User: The target is an acetyltransferase (GNAT) domain-containing protein from Bacteroidota.

Target sequence: MSLTIQQVPLEIIWQVRQEVMYPEHTIEQVKLEDDALGRHLGLFAAGELRSVISLFQQGDSLQFRKFATLLPHQGKGFGKHLLQEVFAQAKADGLATIWCNARTAAAPLYQQFGMVPIGETWQQHGHQFVKMQVTL

Starting binder: NEIEKKLKKVFERFEEIGIRLIEKYIKEGMSKEESEEIIEDFISTFFRKIRAVLLGEEDDDYDV

In silico complex, binder last:
């Protein structure tokens, strides 16, 4: 099966965020204030979109946000593959750190990539969060 | 006090993003249509964040 990673138009990114992460929000409510400054990638399998991620670089630091795999395709390793390529490219680009604000329930996945929790946890919208970071 | 701190953070974030958008789109030579969409999204997002702080609502959803 052919896997490719491509930039994805913001309109598609917003639809995926809404459908997968925020089904009760409007398209306007899923937009990030700095989306126009980001790189928005999708993993495609057999020409069909499976997973998306939004990347925001400042200096040598890369934040990823809104990492989501389309509902019918979850649990099949597509998200992990996309994140593997993000990490590989960040290393190739000589970046110093990768970080995210993670739900603690998702922390085991990010720990497989060497990310560690930084600082205190906090509660928001009924979920517990922690900043996770890795030095490359 | 806490609301004032949150508003200050929102304004600082808005200023940072605005400066970066200007730098990027001056360098890239944006079309009129592209500029209008980006500006509208930026303003609507800023308005939504200010509104949430003033109404005492929770901050942005966090990723992952």

Expert: All structures and outcomes here are computed predictions, untested by experiment.

User: The first round makes the binder swaps Glu37Lys, Asp41Leu and Phe42His in helix 2. Glu37 sits near the target's Glu11, Asp41 pairs with its Lys31 close to Glu28, and Phe42 grazes its Glu33. What happens?

Expert: The predicted effect is positive, and this becomes the working design. Leu41 rests against target Trp14 and Lys31, while Lys37 and His42 make little contact. Removing two charge repulsions and adding nonpolar contact probably helps, though no single swap can take the credit.

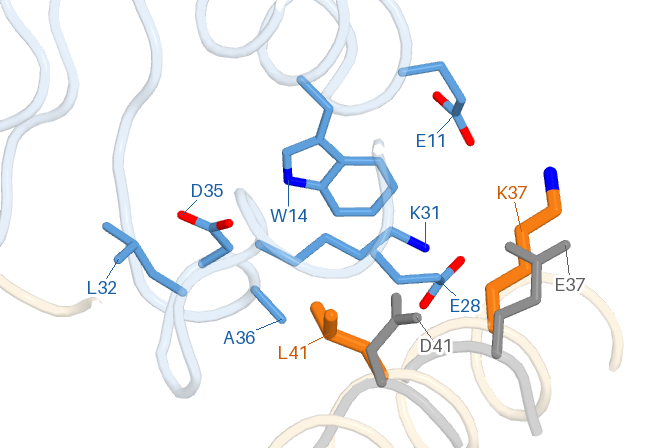
Asp41Leu and Glu37Lys near target Glu11, Trp14 and Lys31, with old side chains gray, new ones orange and target residues blue. Each close-up shows one of several predicted models, with close polar atoms joined by dashes; a bond that most other predictions lack is treated as absent in the text.

User: What about Leu21Met, Asp60Ser and Tyr62Arg? Leu21, in helix 1, touches target Leu37. In the tail loop, Asp60 skims target His25, Gln29 and His125, and Tyr62 lies against Tyr22, Gln124, His125 and Phe129.

Expert: That ranks far worse. Met21 keeps its contact and Ser60 bonds to target Gln29, but Arg62 gives up Gln124 and Phe129. The altered tail packing may contribute.

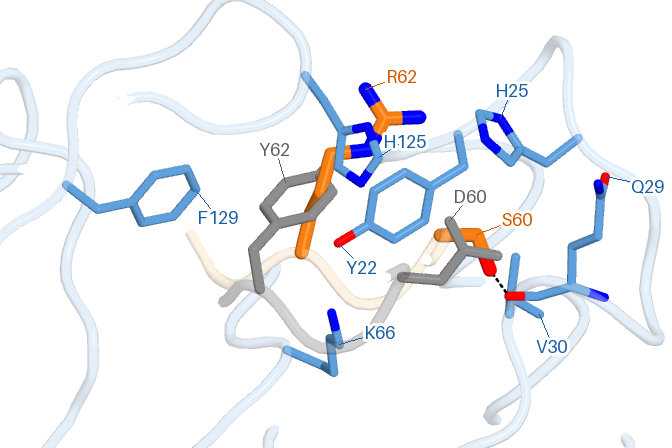
Tyr62Arg and Asp60Ser among target Tyr22, Gln29 and Phe129.

User: And Ser44Arg with Lys49Arg? These helix 2 residues only brush target Glu28 and Glu33, respectively.

Expert: The pair is predicted to weaken binding greatly. Both arginines form salt bridges with those glutamates, yet binder Asp63 loses its bridge to target Arg65. The local contacts do not explain the drop.

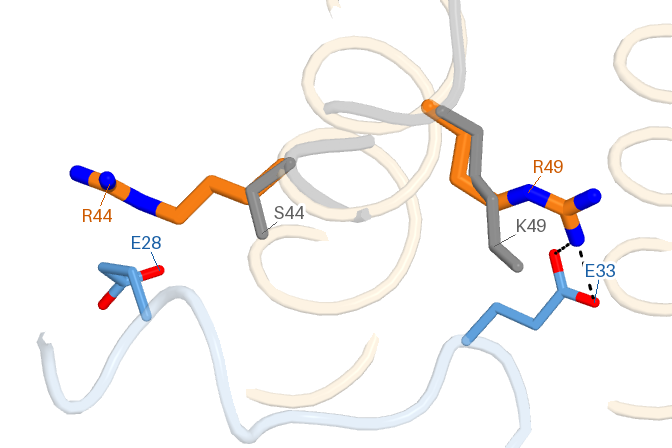
Lys49Arg and Ser44Arg beside target Glu28 and Glu33.

User: Next come Ser44Asp and Val64Ile. Ser44 grazes target Glu28, and the terminal Val64 nestles among target Phe64, Arg65, Phe67, Cys100, Ala102 and Tyr110.

Expert: This ranks worse. Asp44 has no lasting partner, and Ile64 leaves the pocket for target Phe129, perhaps because the larger side chain fits poorly.

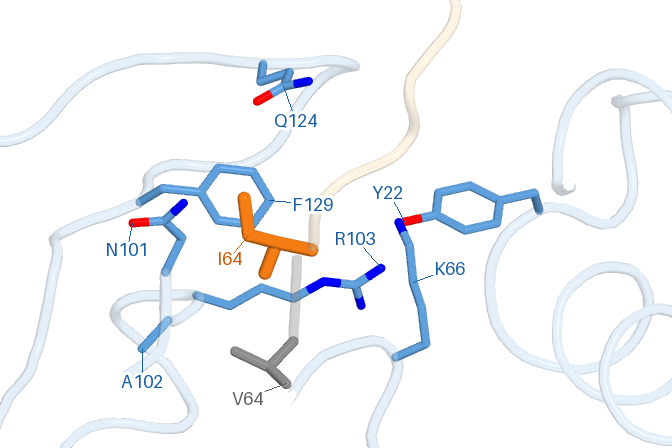
Val64Ile near target Ala102, Arg103 and Phe129.

User: What if Lys37Glu and Leu41Asp restore two starting residues? Lys37 skims target Glu11, and Leu41 leans on Trp14 and Lys31.

Expert: The predicted effect is negative. Asp41 regains its salt bridge to target Lys31, but the Trp14 contact goes and acids again face Glu11 and Glu28. Since binder His42 stays, this isolates a benefit of Lys37 and Leu41 as a pair.

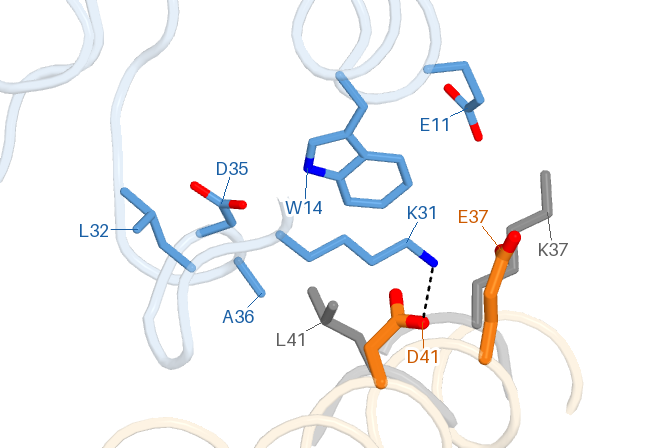
Leu41Asp and Lys37Glu near target Glu11, Trp14 and Lys31.

User: How do Lys24Tyr and Asp61Glu fare? Lys24, in helix 1, hydrogen-bonds to the target's Ala36 backbone, and Asp61 pairs with its Arg65 near Glu33.

Expert: They are predicted to weaken binding. Tyr24 finds no stable contact, and Glu61 touches target Arg65 without the salt bridge. Either lost polar link could matter.

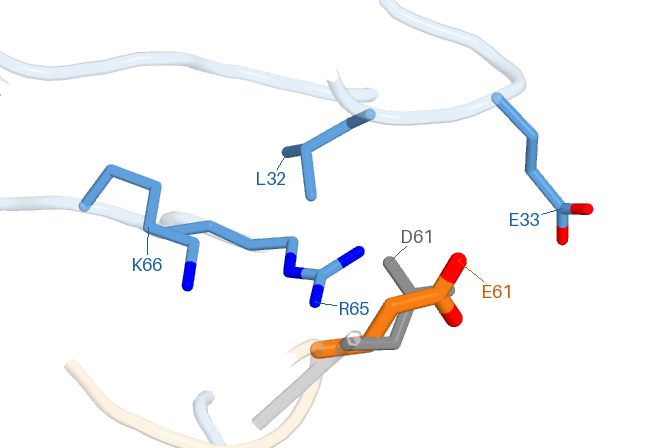
Asp61Glu beside target Glu33 and Arg65.

User: This round has Arg20Thr and Leu21Glu, at helix 1 positions that both lie against target Leu37.

Expert: It ranks far worse, and the binder cannot be placed reliably. Shortening one side chain and making the other acidic plausibly spoils the nonpolar cover over Leu37.

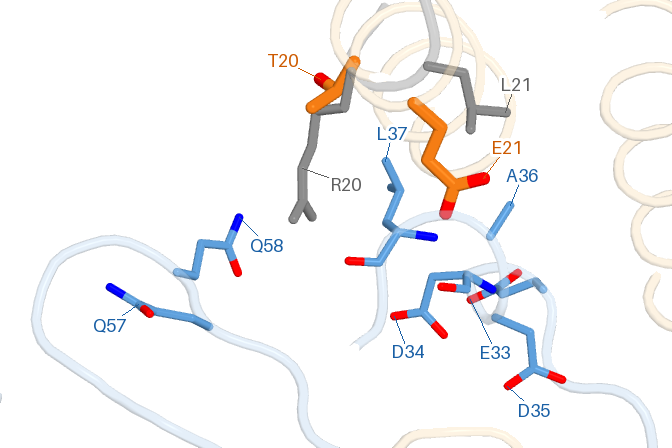
Arg20Thr and Leu21Glu, overlaid on the earlier pose, near target Leu37 and Gln58.

User: What of Arg13Met, Lys24Gln and Lys49Asp? Arg13, in helix 1, forms salt bridges with target Glu33 and Asp34, Lys24 bonds to Ala36, and Lys49 brushes Glu33.

Expert: The predicted effect is strongly negative, with no trustworthy pose. Removing three positive charges and adding an acid probably suits this acidic target patch badly.

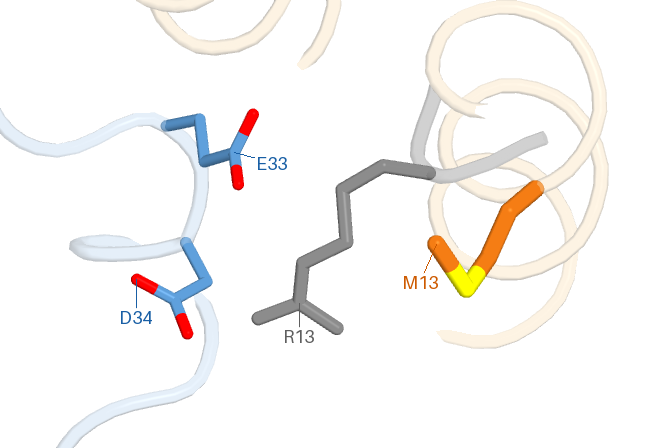
Arg13Met, overlaid on the earlier pose, beside target Glu33 and Asp34.

User: And Leu21Phe with Arg48Asn? Leu21 touches target Leu37, while Arg48, in helix 2, bonds to the backbone of target Glu28 and Lys31 and lies along Gln29.

Expert: The result ranks far worse. Phe21 contacts target Ala36 and Leu37, but Asn48 hardly reaches Glu28. Asparagine seems too short to replace arginine's hydrogen bonds, though the bulkier Phe21 may also cost something.

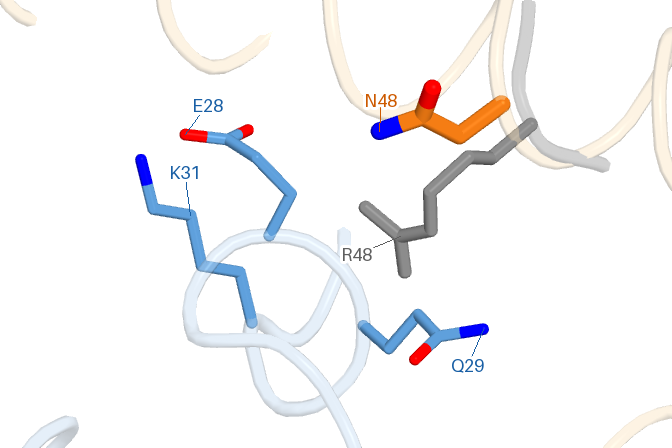
Arg48Asn near target Glu28, Gln29 and Lys31.

User: Now Leu41Arg and Val64Glu. Leu41 meets target Trp14 and Lys31, and Val64 occupies the target pocket around Phe67 and Tyr110.

Expert: These are predicted to weaken binding sharply. Arg41 keeps only Trp14, and Glu64 makes only glancing contacts. A charged side chain is probably unwelcome in that largely nonpolar pocket.

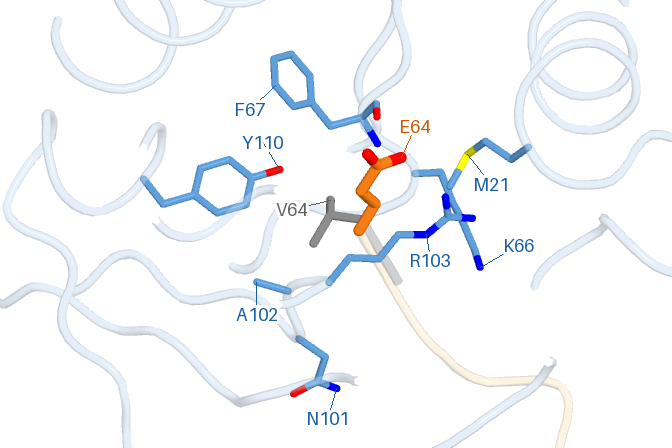
Val64Glu near target Phe67, Ala102 and Tyr110.

User: How about Arg13Lys, Leu21Ile and Ile38Val? Arg13 bridges target Glu33 and Asp34, Leu21 touches Leu37, and Ile38, in helix 2, touches Ala36.

Expert: The combination ranks worse. Ile21 and Val38 keep their partners, but Lys13 loses both salt bridges. Arginine's broad, forked tip may span the two acids better than lysine's single amine.

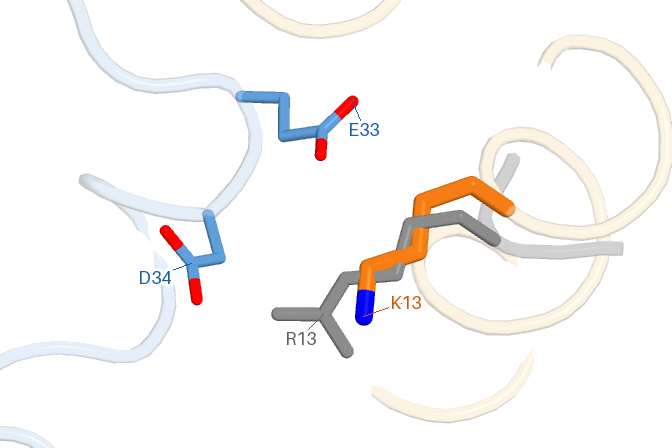
Arg13Lys beside target Glu33 and Asp34.

User: Next are Asp60Ile and Tyr62Asp. Asp60 skims target His25, Gln29 and His125, while Tyr62 lies against Tyr22, Gln124, His125 and Phe129.

Expert: They are predicted to strengthen binding, and both enter the working design. Ile60 settles against target Tyr22, His25, Gln29 and Val30, while Asp62 makes just a backbone hydrogen bond to Gln124. The new nonpolar packing likely outweighs the lost ring contacts, but neither swap is tested alone.

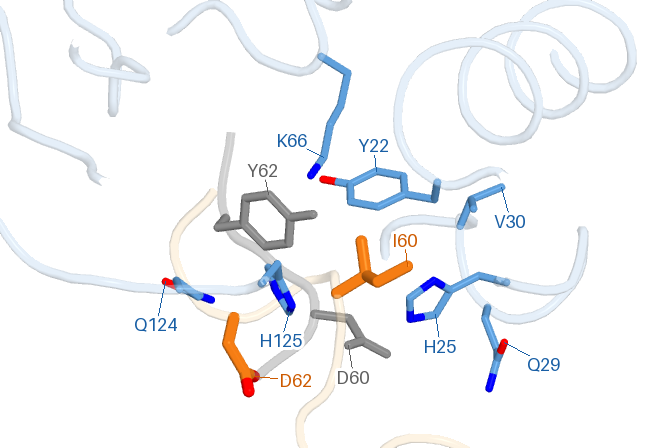
Asp60Ile and Tyr62Asp among target Tyr22, His25, Val30 and Gln124.

User: From there, what do Arg20Lys, Lys49Glu and Glu58Asp do? Arg20 touches target Leu37 and Gln58, Lys49 now rests on Glu33, and the tail's Glu58 hydrogen-bonds to target His125.

Expert: Their predicted effect is strongly negative. Lys20 loses Gln58, Glu49 puts an acid beside Glu33, and Asp58 lets go of His125. Shorter reach and charge repulsion may both contribute.

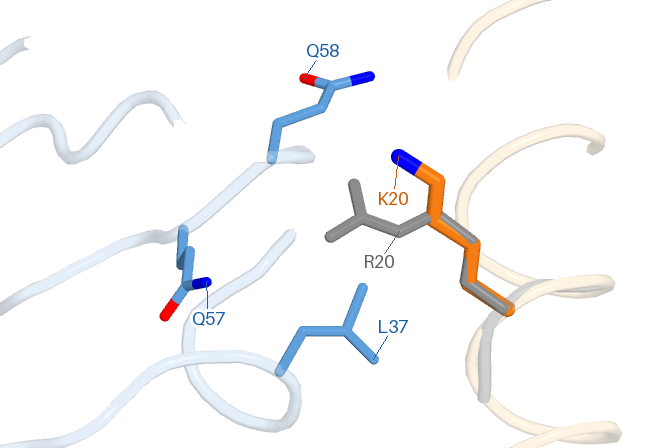
Arg20Lys near target Leu37, Gln57 and Gln58.

User: And Leu41Asp with Ser44Ala? Leu41 still leans on target Trp14 and Lys31, and Ser44 grazes Glu28.

Expert: That ranks far worse. Ala44 has no regular contact, and Asp41 again trades Trp14 for a salt bridge with Lys31. This suggests that nonpolar contact is worth more here than a charge pair.

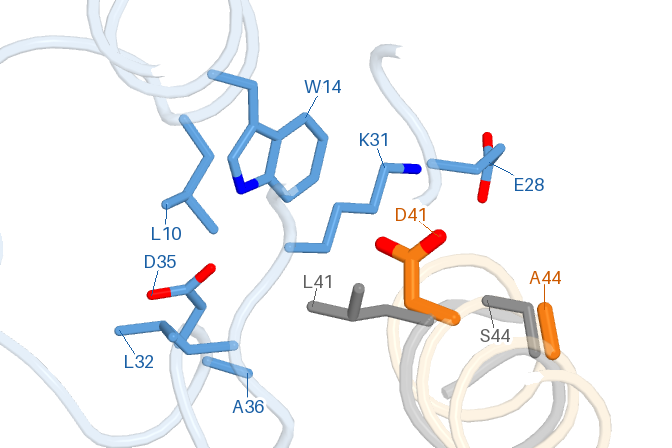
Leu41Asp and Ser44Ala near target Trp14, Glu28 and Lys31.

User: This round combines Leu21Gln, Arg48Met and Lys49Met. Leu21 covers target Ala36 and Leu37, Arg48 bonds to the Glu28 and Lys31 backbone, and Lys49 touches Glu33.

Expert: Predicted binding weakens greatly, and no dependable pose emerges. Methionine cannot donate arginine's hydrogen bonds, two positive charges vanish, and glutamine makes a nonpolar contact polar. Any of these could be responsible.

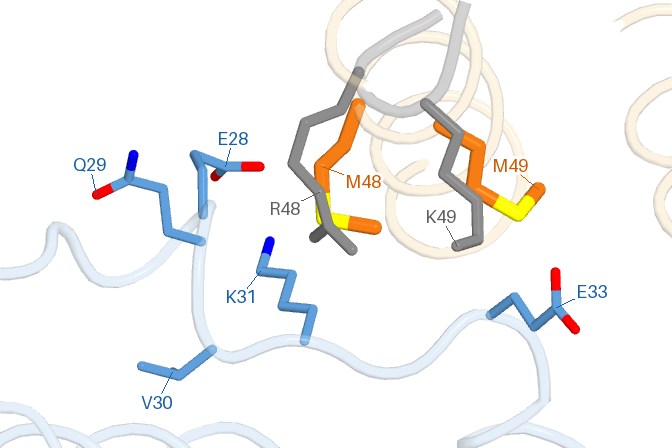
Arg48Met and Lys49Met near target Glu28, Lys31 and Glu33.

User: What about Ile17Met, Lys49Arg and Asp59Pro? Ile17, in helix 1, lies against target Glu33 and Asp34, Lys49 touches Glu33, and Asp59's backbone bonds to His125.

Expert: The variant ranks far worse, and its placement is too uncertain to read contacts. Proline may distort the tail, although Lys49Arg also appears in an earlier large loss.

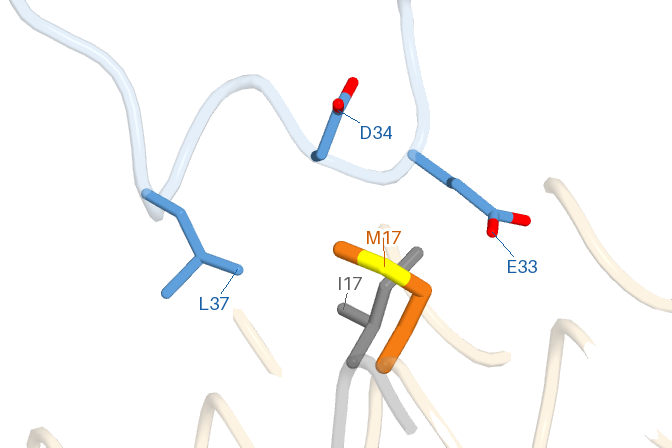
Ile17Met beside target Glu33, Asp34 and Leu37.

User: Now Tyr25Phe, Leu41Gln and Ile60Thr. Tyr25, in helix 1, bonds to the target's Ala36 backbone, Leu41 meets its Trp14 and Lys31, and Ile60 its Tyr22, His25, Gln29 and Val30.

Expert: The predicted effect is large and negative. Phe25 lacks the bonding hydroxyl, Gln41 loses Trp14, and Thr60 loses Val30. Both polar replacements gain hydrogen bonds, which apparently do not compensate.

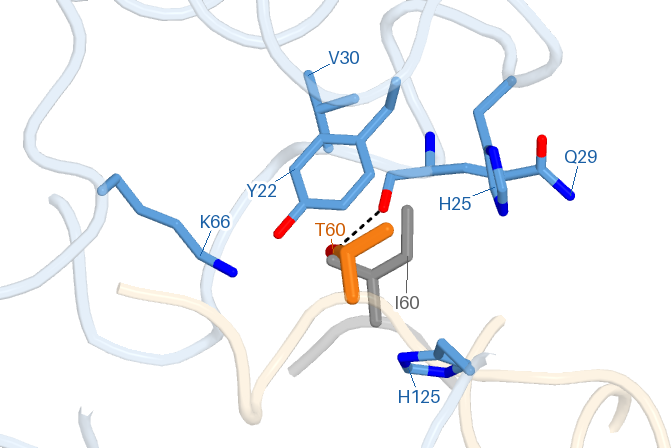
Ile60Thr among target Tyr22, His25, Gln29 and Val30.

User: How do Glu16Val, Asp59Glu and Asp61Gln fare? Glu16, in helix 1, brushes target Gln58, Asp59 bonds to His125, and Asp61 contacts Leu32 and Glu33 while pairing with Arg65.

Expert: They rank worse. Val16 has no steady partner, and Glu59 and Gln61 make only faint contacts. Losing the salt bridge and several hydrogen bonds probably loosens the tail.

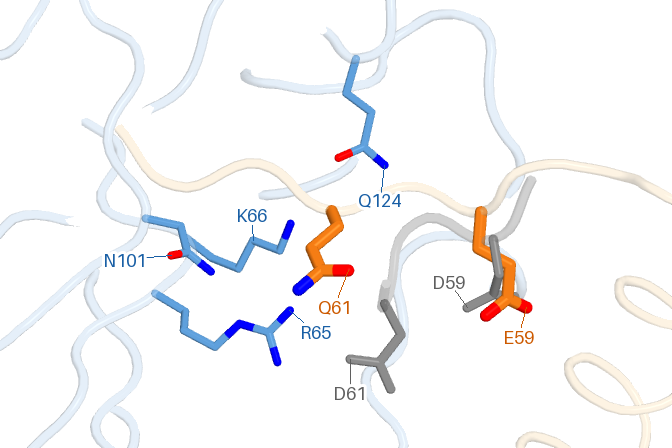
Asp61Gln and Asp59Glu near target Arg65, Lys66 and Gln124, with the old binder overlaid on the new pose.

User: And Phe14Ser in helix 1 with Glu40Lys in helix 2? Neither old residue consistently touches the target.

Expert: The ranking is about unchanged, so the working design stays. Binder Ser14 and His42 gain hydrogen bonds to target Glu33, while Arg13 loses its salt bridge there, possibly an even trade. Lys40 stays clear of the target.

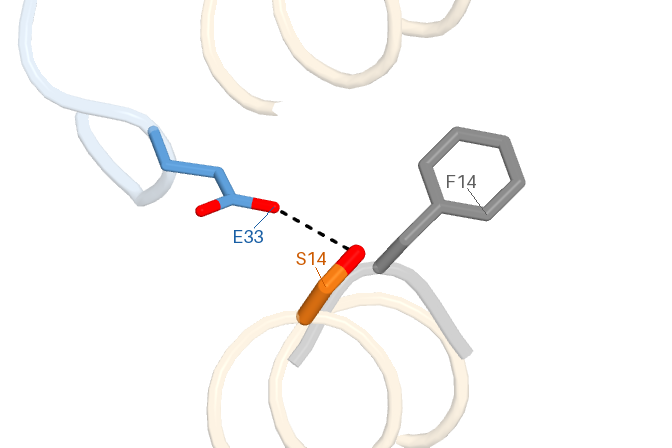
Phe14Ser beside target Glu33.

User: Which design is best overall?

Expert: The working design carrying Glu37Lys, Asp41Leu, Phe42His, Asp60Ile and Tyr62Asp, which ranks far better than the start and has a confidently predicted interface.

Final binder: NEIEKKLKKVFERFEEIGIRLIEKYIKEGMSKEESEKIIELHISTFFRKIRAVLLGEEDIDDDV

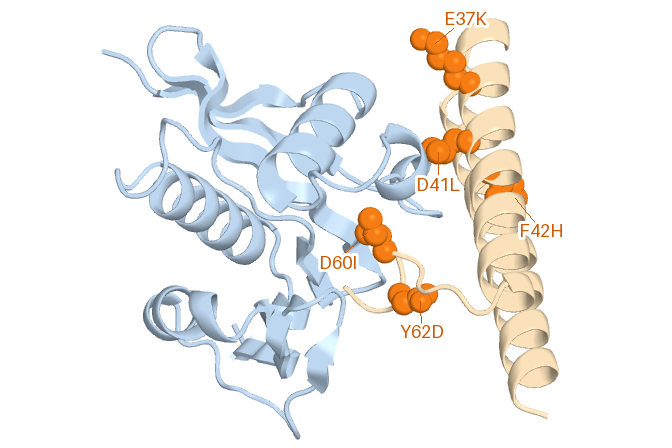
The whole final complex, with the target pale blue, the binder pale orange and side chains that differ from the start as orange spheres.

User: What does this target want from a binder?

Expert: The predictions favor nonpolar side chains at two positions that start out acidic: Leu41 against target Trp14 and Lys31, and Ile60 against target Tyr22, His25, Gln29 and Val30. Because swaps always come in groups, these and the other single-position preferences are inferences.

Along the helices, they favor long, positive side chains facing the target's acidic stretch, with Arg13 bridging Glu33 and Asp34, Arg48 reaching the backbone of Glu28 and Lys31, and Lys49 beside Glu33. Binder Ile17 adds packing there. Around target Ala36 and Leu37, they favor cover from Arg20, Leu21 and Ile38, plus hydrogen-bond donors at Lys24 and Tyr25.

In the tail, they favor Glu58 reaching target His125, Asp61 pairing with target Arg65, and a small nonpolar Val64. That valine ends up against target Gln124 and Phe129, outside its earlier pocket, so its best location is less certain.

The predictions argue against acids at binder positions 21, 41, 49 and 64, against shortening the interface arginines, and against giving up nonpolar contact just to add a salt bridge or hydrogen bond.